# Nanobody binding to ferrous iron transport protein A

The target is ferrous iron transport protein A from Planctomycetota.

Target sequence: MHRRPPPALIDHVHGDKLIALDRVPPGQSVQIARLVGCPEHVRRLEEMGLRPGVVVHVVRHGRPCIVRSGSSRLCFRCSDLLGVLVHNCPVANE

Starting nanobody (VHH), numbered sequentially along the chain: QVQLVESGGGLVQAGGSLRLSCAASGRTLINYLVGWFRQAPGKERESVAAIVVPSSYTHYADSVKGRFTISRDNSKNTVYLQMNSLKPEDTAVYYCAAGEGAYWDSESDYDYWGQGTQVTVSS

Backbone model:
């Protein structure tokens, strides 16, 4: 005897497409899903705090791309973020 | 479960071109890292190219940069490897692979593998 929510409520999470962080409109906060790329580059991003599960806020794209993670502001070249995949479901700012 | 089928291999003269296709079934490639690997006779299998499907960002081995182009067609659930300016050293069995890993050039980051297609480049 196990109660389940209606399929529509469950399915809003199911089938989420990942997008690159550089495609997230400025002003939105998103959760990092995966980092993909060369091992050295992935490790550098993780050391800067871009890890799966972390929520980041996109401040701006351009030269540089600026994101916020917690109280930290991080600056990147846009090419540095092409392998940072996020859930395509904006979340509240930290 | 993802099933991958490579096609487009064959015999070609040096300087020629081939286009390999990797058709996926069972599940869409929407969130996958998809790569091409190759294994020449007597050599270890090596990474060639990969595409991060969600972002369409691409990675290439130095030996093929400028000559090979990886691409995808979302509507056909297929990834392509366009191989131009082929050299005899490109002769190998080419494998398509897909996975949810992080490192584009690491075989262990790919969970599903095709059976391979032979590419032979004659001088």
């Amino acid at each position: 005897m196990h109660r389940r929510p209606p399929p529509a409520l469950i399915d809003h999470v199911h089938g989420d497409k990942l997008i690159a962080l550089d495609r997230v409109p400025p002003g939105q906060s998103v959760q990092i899903a995966r980092l993909v790329g060369c091992p050295e580059h992935v490790r550098r991003l993780e050391e800067m705090g871009l890890r799966p599960g972390v929520v980041v806020h996109v401040v701006r794209h351009g030269r540089p791309c600026i994101v916020r993670s917690g109280s930290s502001r991080l600056c990147f070249r846009c090419s540095d973020l092409l392998g940072v995949l996020v859930h395509n479901c904006p979340v509240a700012n930290e | 479960q993802v099933q991958l089928v490579e096609s487009g291999g064959g015999l070609v003269q040096a300087g020629g071109s081939l286009r390999l296709s990797c058709a996926a079934s069972g599940r869409t490639l929407i969130n996958y890292l998809v790569g091409w690997f190759r294994q020449a006779p007597g050599k270890e299998r090596e990474s060639v190219a990969a595409i991060v499907v969600p972002s369409s960002y691409t990675h290439y081995a130095d030996s093929v940069k400028g000559r090979f182009t990886i691409s995808r067609d979302n509507s056909k659930n297929t990834v392509y490897l366009q191989m131009n300016s082929l050299k005899p050293e490109d002769t190998a069995v080419y494998y398509c692979a897909a996975g949810e890993g992080a490192y584009w050039d690491s075989e262990s980051d790919y969970d599903y593998w095709g059976q391979g297609t032979q590419v032979t480049v004659s001088s």

All structures and binding effects described here are computed, and none has been measured.

## CDR3 and CDR1 around target Arg34 and Pro39

Round 1 changes the binder's Gly99 to Arg, which is likely a large setback for binding. Gly99 sits in CDR3 and only grazes target Arg34. With arginine there, the complex cannot be modeled reliably. A long, positive side chain may crowd the loop or be repelled by the target's arginine. The starting sequence remains the working design.

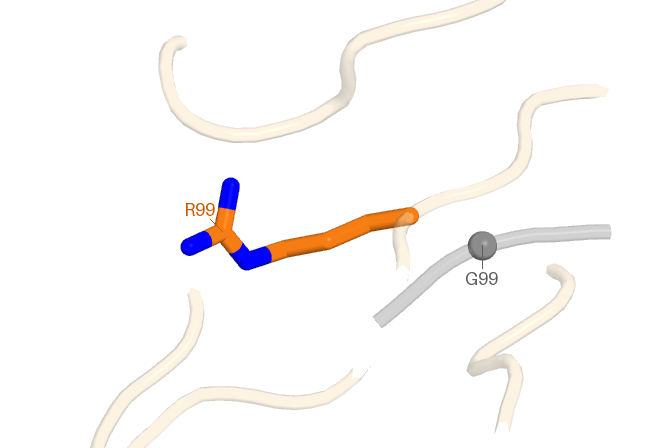
Gly99 to Arg, with no target residue near enough to draw; close-ups show the old side chain in gray, the new one in orange and target residues in blue. Each close-up shows one of several predicted models, with close polar atoms joined by dashes; the description keeps to bonds found in a majority of the models.

In round 2, grafting Tyr103 to Trp onto the working design is predicted to loosen its grip on the target greatly. This CDR3 tyrosine rests against Pro39 and Val42 in a target helix, whereas the tryptophan variant has no dependable binding pose. Both side chains are aromatic, so the larger indole may simply fit this patch poorly. Tyr103 stays.

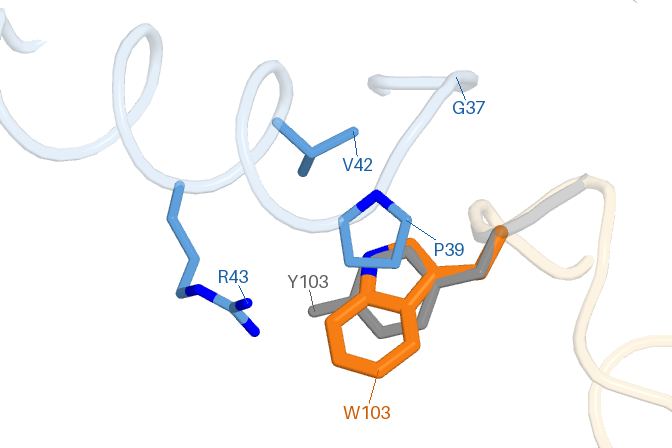
Tyr103 to Trp, overlaid on the earlier pose beside target Gly37, Pro39, Val42 and Arg43.

Round 3 models Asn31 to Arg in CDR1, and it appears to impair binding severely. Asn31 hydrogen bonds to the backbone of target Asp16 and Leu18, lies against Leu18, and uses its own backbone to bond with target Arg34. Arginine keeps none of this and merely brushes target Leu9 and Asp11. The binder shifts: its Leu29 meets target Leu9, its Tyr32 meets target Arg34 and Val36, and its Glu100 loses a backbone hydrogen bond to Arg34. A short amide seems to match the target's main chain in a way that arginine cannot, and Asn31 is retained.

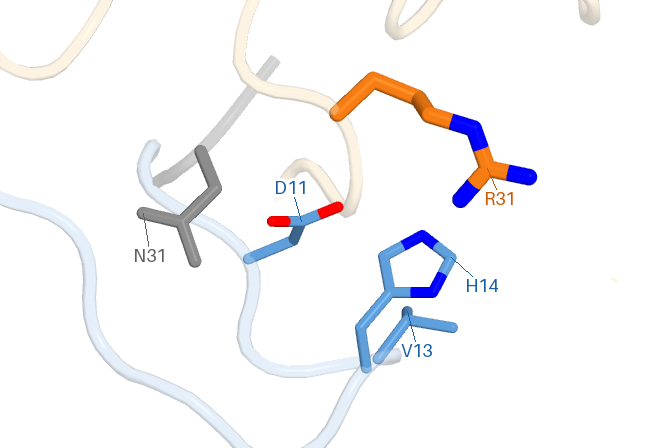
Asn31 to Arg, with the old binder overlaid on the new pose near target Asp11, Val13 and His14.

In round 4, the predicted affinity conferred by Glu100 to Pro falls far below that of the working design. The backbone hydrogen bond from this CDR3 position to target Arg34 survives, and the differences appear in CDR2. Binder Pro54 leaves target Leu85, binder His59 leaves target Gly37, and binder Tyr57 settles against target Val36 and Gly37. Proline removes a negative charge and restricts the backbone, either of which might alter how the binder sits. The substitution is dropped.

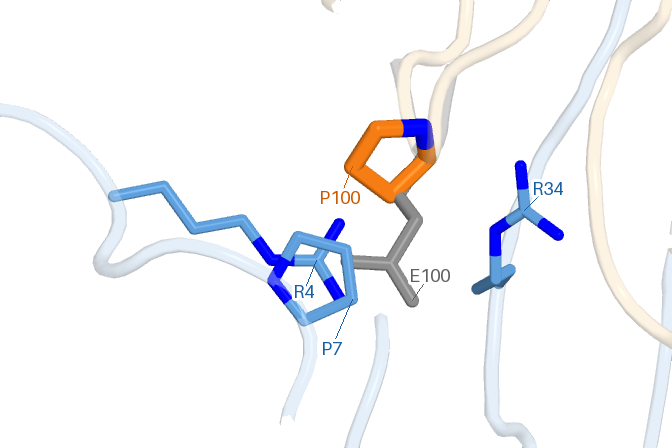
Glu100 to Pro, with the old binder overlaid on the new pose near target Arg4, Pro7 and Arg34.

Round 5 pairs Ile30 to Asp with Gly99 to Trp, giving a large predicted loss of affinity. In the working design, Ile30 of CDR1 leans on target Lys17 and Gly99 skims target Arg34. Aspartate could in principle pair with the lysine, but no trustworthy pose emerges to show it. The effects cannot be separated, although round 1 suggests that bulk at position 99 could be enough to cause the loss. Neither substitution is kept.

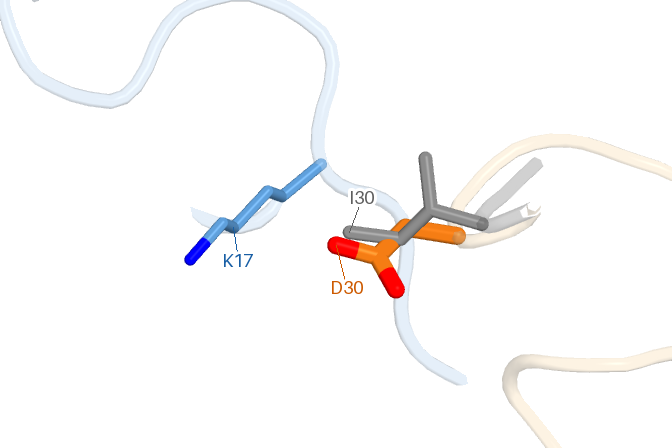
Ile30 to Asp beside target Lys17.

## CDR2 around target Leu82 and Leu85

In round 6, Val52 to Tyr probably leaves the binder holding the target far less tightly. Val52 sits against Val36 and Leu85, nonpolar residues on the target's strands. The tyrosine variant cannot be placed on the target with confidence. A compact aliphatic group suits such a patch, and there may be no room for a phenol ring. Val52 stays.

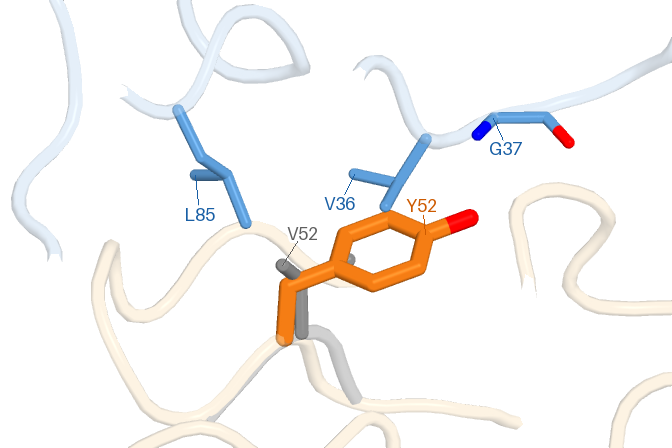
Val52 to Tyr beside target Val36, Gly37 and Leu85.

Ser55 to Tyr, in round 7, is likely a major setback for binding. The small serine lies against target Ala20 and hydrogen bonds to the backbone of target Leu82. With tyrosine, the prediction finds no convincing arrangement. Tyrosine also has a hydroxyl, but carries it much farther from the main chain, presumably too far to make the same bond. The working design keeps serine.

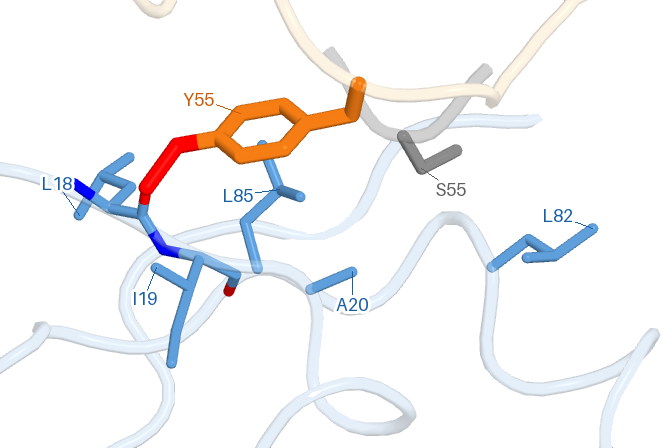
Ser55 to Tyr among target Leu18, Ile19, Ala20, Leu82 and Leu85.

## The acidic residues of CDR3

In round 8, introducing Asp105 to Asn into the working design is predicted to improve its grip. Old and new residues alike make only glancing contact with target Pro39, so the contacts do not explain the gain. The substitution preserves size and polarity while removing a negative charge, which may make the residue easier to accommodate beside a nonpolar proline. Asn105 is carried forward.

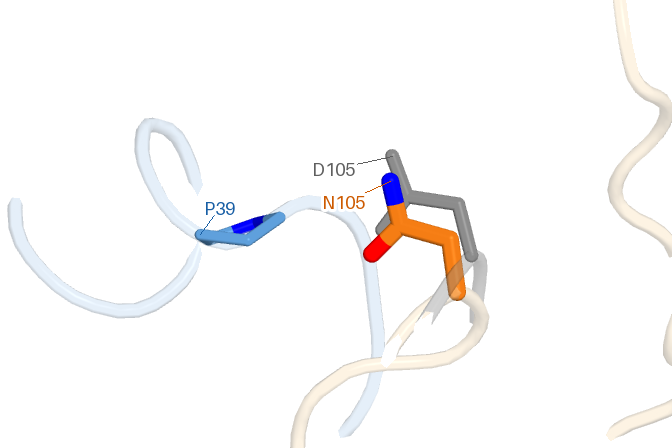
Asp105 to Asn beside target Pro39.

What is modeled in round 9 is Glu100 to Gln, and it appears to weaken binding relative to the working design, which now carries Asn105. The backbone hydrogen bond to target Arg34 persists. Binder Tyr57 gains contact with target Val36 and Gly37, while binder Pro54 and His59 part from target Leu18 and Gly37, respectively. This acid-to-amide change has the opposite result to the one at position 105. Together with round 4, it suggests that negative charge is useful near target Arg34, although no salt bridge is seen. Glu100 remains.

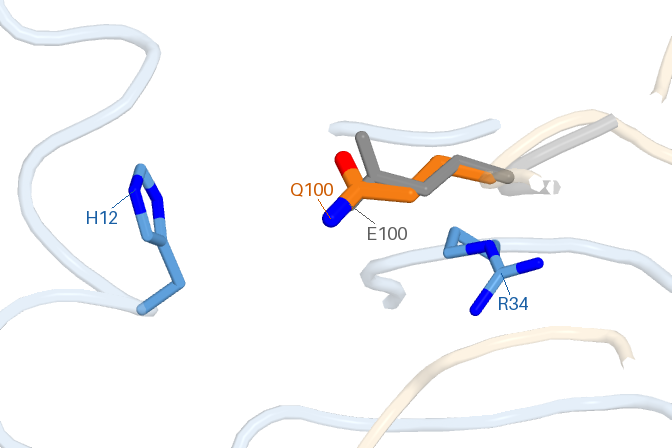
Glu100 to Gln beside target His12 and Arg34.

## The surface around target Leu18 and Arg34

In round 10, the computed affinity with Pro54 to Met trails that of the working design by a wide margin. This CDR2 proline contacts target Leu18 and Leu85. Methionine keeps those partners and adds target Ile19, and binder Tyr57 reaches target Gly83. However, binder Asn31 loses its hydrogen bond to the backbone of target Leu18. The extra nonpolar contact may not repay the loss of that bond and of proline's rigidity. Pro54 is retained.

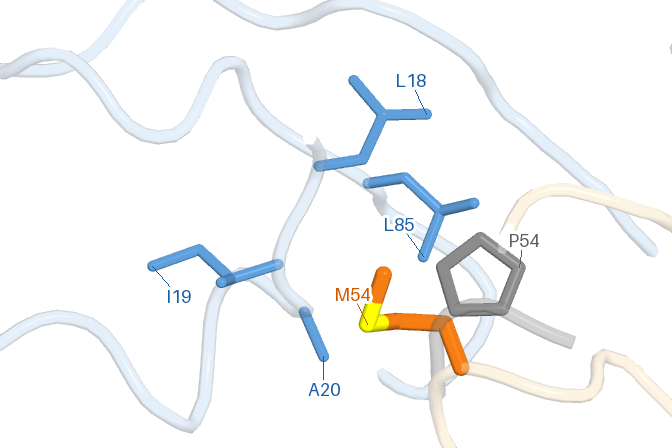
Pro54 to Met among target Leu18, Ile19, Ala20 and Leu85.

The round 11 variant, Ser55 to Ile, shows a steep drop in predicted affinity. Isoleucine trades serine's hydrogen bond to the target Leu82 backbone for nonpolar contact with target Ile19, Ala20 and Leu85. Meanwhile, binder Pro54 comes away from target Leu85, and binder His59 from target Gly37. The branched side chain seems to gain its contacts at its neighbors' expense, and it has no hydroxyl to bond with. It is not adopted.

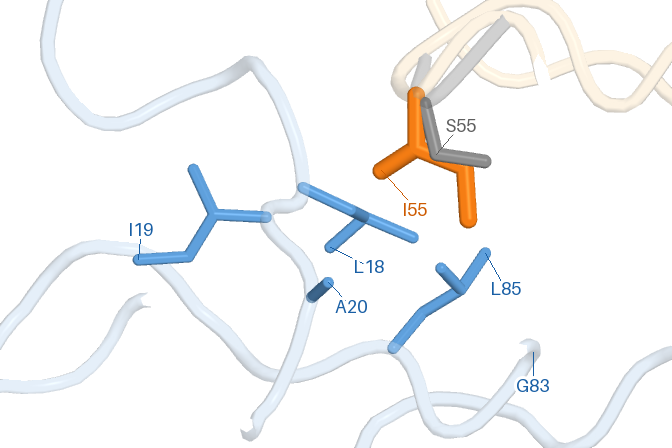
Ser55 to Ile, with the old binder overlaid on the new pose near target Leu18, Ile19, Ala20, Gly83 and Leu85.

Round 12 combines Ile30 to Pro with Glu100 to Gly, which probably leaves the binder much less tightly bound. Pro30 has no stable partner to replace isoleucine's contact with target Lys17, while Gly100 keeps the backbone bond to target Arg34. The binder moves, bringing its Tyr32 against target Leu18 and Arg34 and its Pro54 against target Ile19. Binder Asn31 no longer bonds to the backbone of target Asp16 and Leu18 or rests on Leu18. Proline may distort CDR1 and glycine may loosen CDR3, but neither effect is isolated. Both substitutions are discarded.

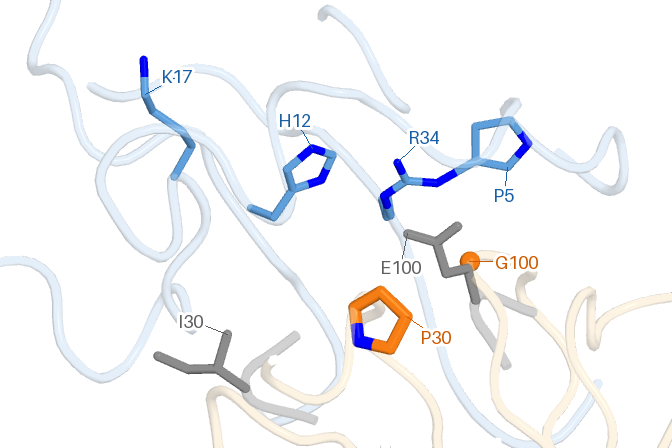
Ile30 to Pro and Glu100 to Gly, with target Pro5, His12, Lys17 and Arg34.

In round 13, Gly99 to Leu is expected to be a serious setback for binding. Glycine's marginal contact with target Arg34 gives way to a complex with no reliable pose. Charged arginine and nonpolar leucine fare alike here, which points to size or backbone geometry more than charge. Glycine may let CDR3 adopt its binding shape, and it stays.

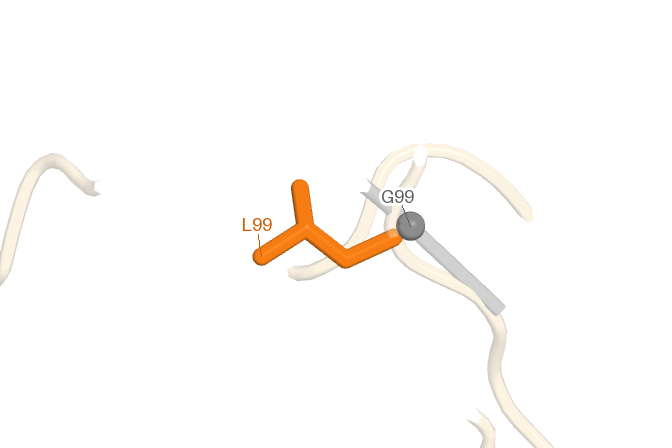
Gly99 to Leu, overlaid on the earlier pose, with no target residue near enough to draw.

Round 14 makes Asn31 to Lys and Ser55 to Val together, for a large predicted loss of affinity. The original side chains hydrogen bond to the target's main chain, Asn31 at Asp16 and Leu18, and Ser55 at Leu82. No credible pose is found for the variant. Lysine lacks the amide and valine the hydroxyl, so the result agrees with earlier rounds at these positions without showing which matters more. Neither is carried forward.

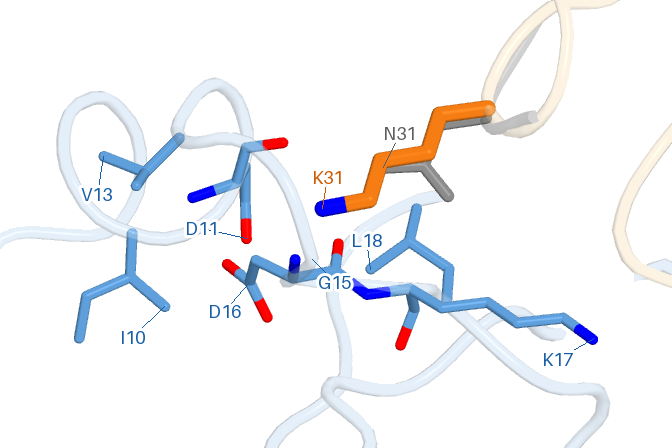
Asn31 to Lys, overlaid on the earlier pose near target residues including Asp11, Asp16, Lys17 and Leu18.

## The surface around target Val36, Gly37 and Leu82

Round 15 models Val52 to Leu, and it appears to impair binding. Leucine keeps valine's contacts with target Val36 and Leu85 and adds target Gly83, while binder Tyr57 gains target Val36, Gly37 and Gly83. In exchange, binder Asn31 loses its bond to the target Leu18 backbone, and binder His59 loses target Gly37. The penalty is milder than with tyrosine, consistent with a snug site where added bulk displaces the binder. Valine is kept.

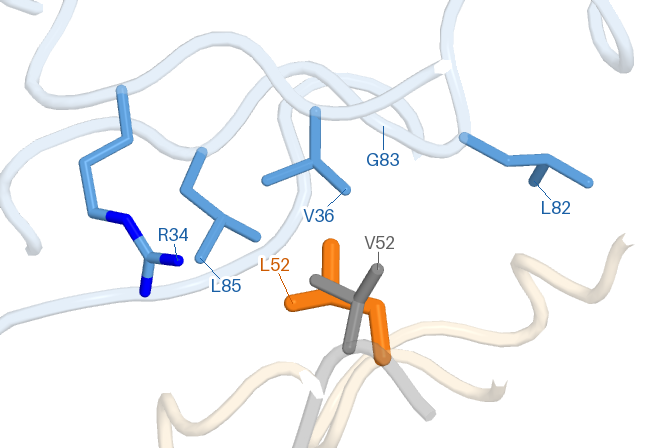
Val52 to Leu among target Arg34, Val36, Leu82, Gly83 and Leu85.

In round 16, the predicted affinity conferred by His59 to Leu exceeds that of the working design. Either residue at this CDR2 position lies against target Gly37. With leucine, binder Trp104 also closes onto Gly37, and binder Tyr57 contacts target Gly83. Glycine leaves the target's main chain exposed, and an aliphatic side chain may cover it more comfortably than the polar imidazole does. Leu59 joins the working design.

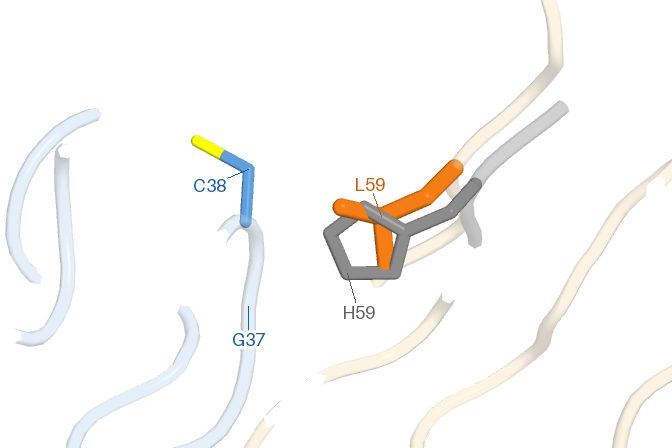
His59 to Leu beside target Gly37 and Cys38.

Round 17 pairs Ser56 to Gly with Tyr57 to Leu in CDR2, giving a predicted gain in affinity. Position 56 has no lasting target contact before or after. Leu57 keeps tyrosine's contact with target Leu82 but gives up target Gly83. Elsewhere, binder Ser55 now nestles against target Leu82, binder Leu59 against target Cys38, and binder Glu100 against target Arg34, although binder Gly101 loses its backbone bond to Arg34. A more flexible turn, a smaller nonpolar side chain or both may let the loop settle closer. Neither substitution can be credited alone, and both are carried forward.

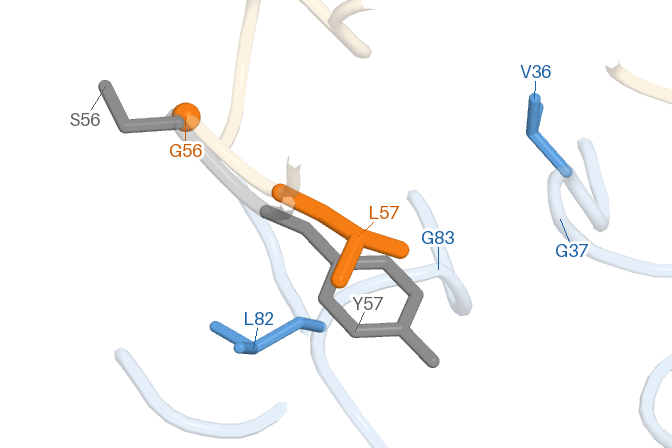
Ser56 to Gly and Tyr57 to Leu, with target Val36, Gly37, Leu82 and Gly83.

In round 18, Leu33 to Trp probably makes the binder hold on far more weakly. This CDR1 leucine rests on target Val36, and tryptophan extends the contact to target Gly37. At the same time, binder Trp104 loses its packing against Gly37, binder Leu59 leaves target Cys38, and binder Pro54 leaves target Leu18. The indole may act as a wedge in an already filled space. Leu33 stays.

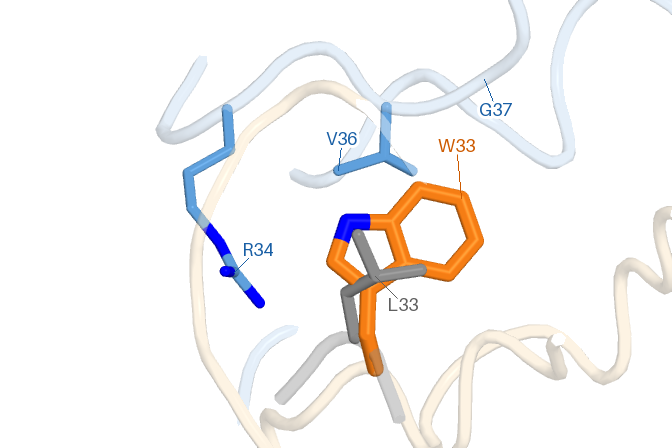
Leu33 to Trp beside target Arg34, Val36 and Gly37.

Ser55 to Met, in round 19, is likely a large setback for binding. In the working design, serine both touches target Leu82 and hydrogen bonds to its backbone. The methionine variant has no well-defined pose. Aromatic, branched and flexible replacements all fare poorly here, suggesting that the site calls for a small hydrogen-bonding residue. Ser55 is retained.

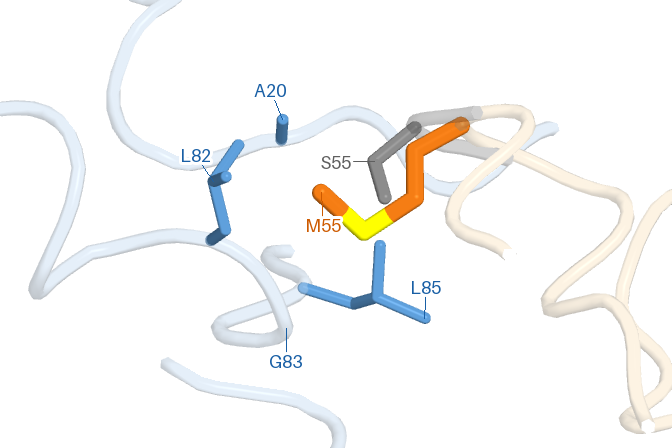
Ser55 to Met among target Ala20, Leu82, Gly83 and Leu85.

## The whole interface

The best design overall comes from round 17 and carries Ser56 to Gly, Tyr57 to Leu, His59 to Leu and Asp105 to Asn. It is predicted to bind far better than the starting nanobody, and its interface is modeled with confidence.

Final sequence: QVQLVESGGGLVQAGGSLRLSCAASGRTLINYLVGWFRQAPGKERESVAAIVVPSGLTLYADSVKGRFTISRDNSKNTVYLQMNSLKPEDTAVYYCAAGEGAYWNSESDYDYWGQGTQVTVSS

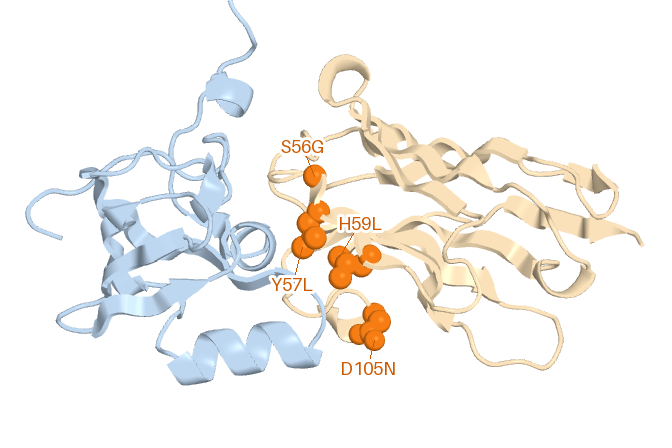
The final complex, with the target in pale blue, the binder in pale orange and the side chains that differ from the start as orange spheres.

The predictions favor a binder that hydrogen bonds to the target's main chain. That means a short amide at binder position 31 for target Asp16 and Leu18, and a small hydroxyl at 55 for target Leu82. In CDR3, the backbones of Ala102 and Trp104 pair with that of target Gly37. Glycine is preferred at binder position 99, and glutamate at 100 beside target Arg34.

Around these bonds, the models favor nonpolar side chains of modest size. Binder Ile30 meets target Lys17, while binder Leu33, Val52 and Pro54 cover the patch formed by target Val36, Leu85 and Leu18. Binder Leu59 lies over target Gly37 and Cys38, and Leu57, introduced together with Gly56, meets target Leu82. At the target helix around Pro39, the preference is for tyrosine at binder position 103 and a neutral amide at 105.

The predictions argue against larger side chains at binder positions 31, 33, 52, 54, 55, 99 and 103, and against removing the acid at 100. A substitution that adds local contact tends to be disfavored when it also disturbs the hydrogen bonds of Asn31 or Ser55, or the packing around target Gly37.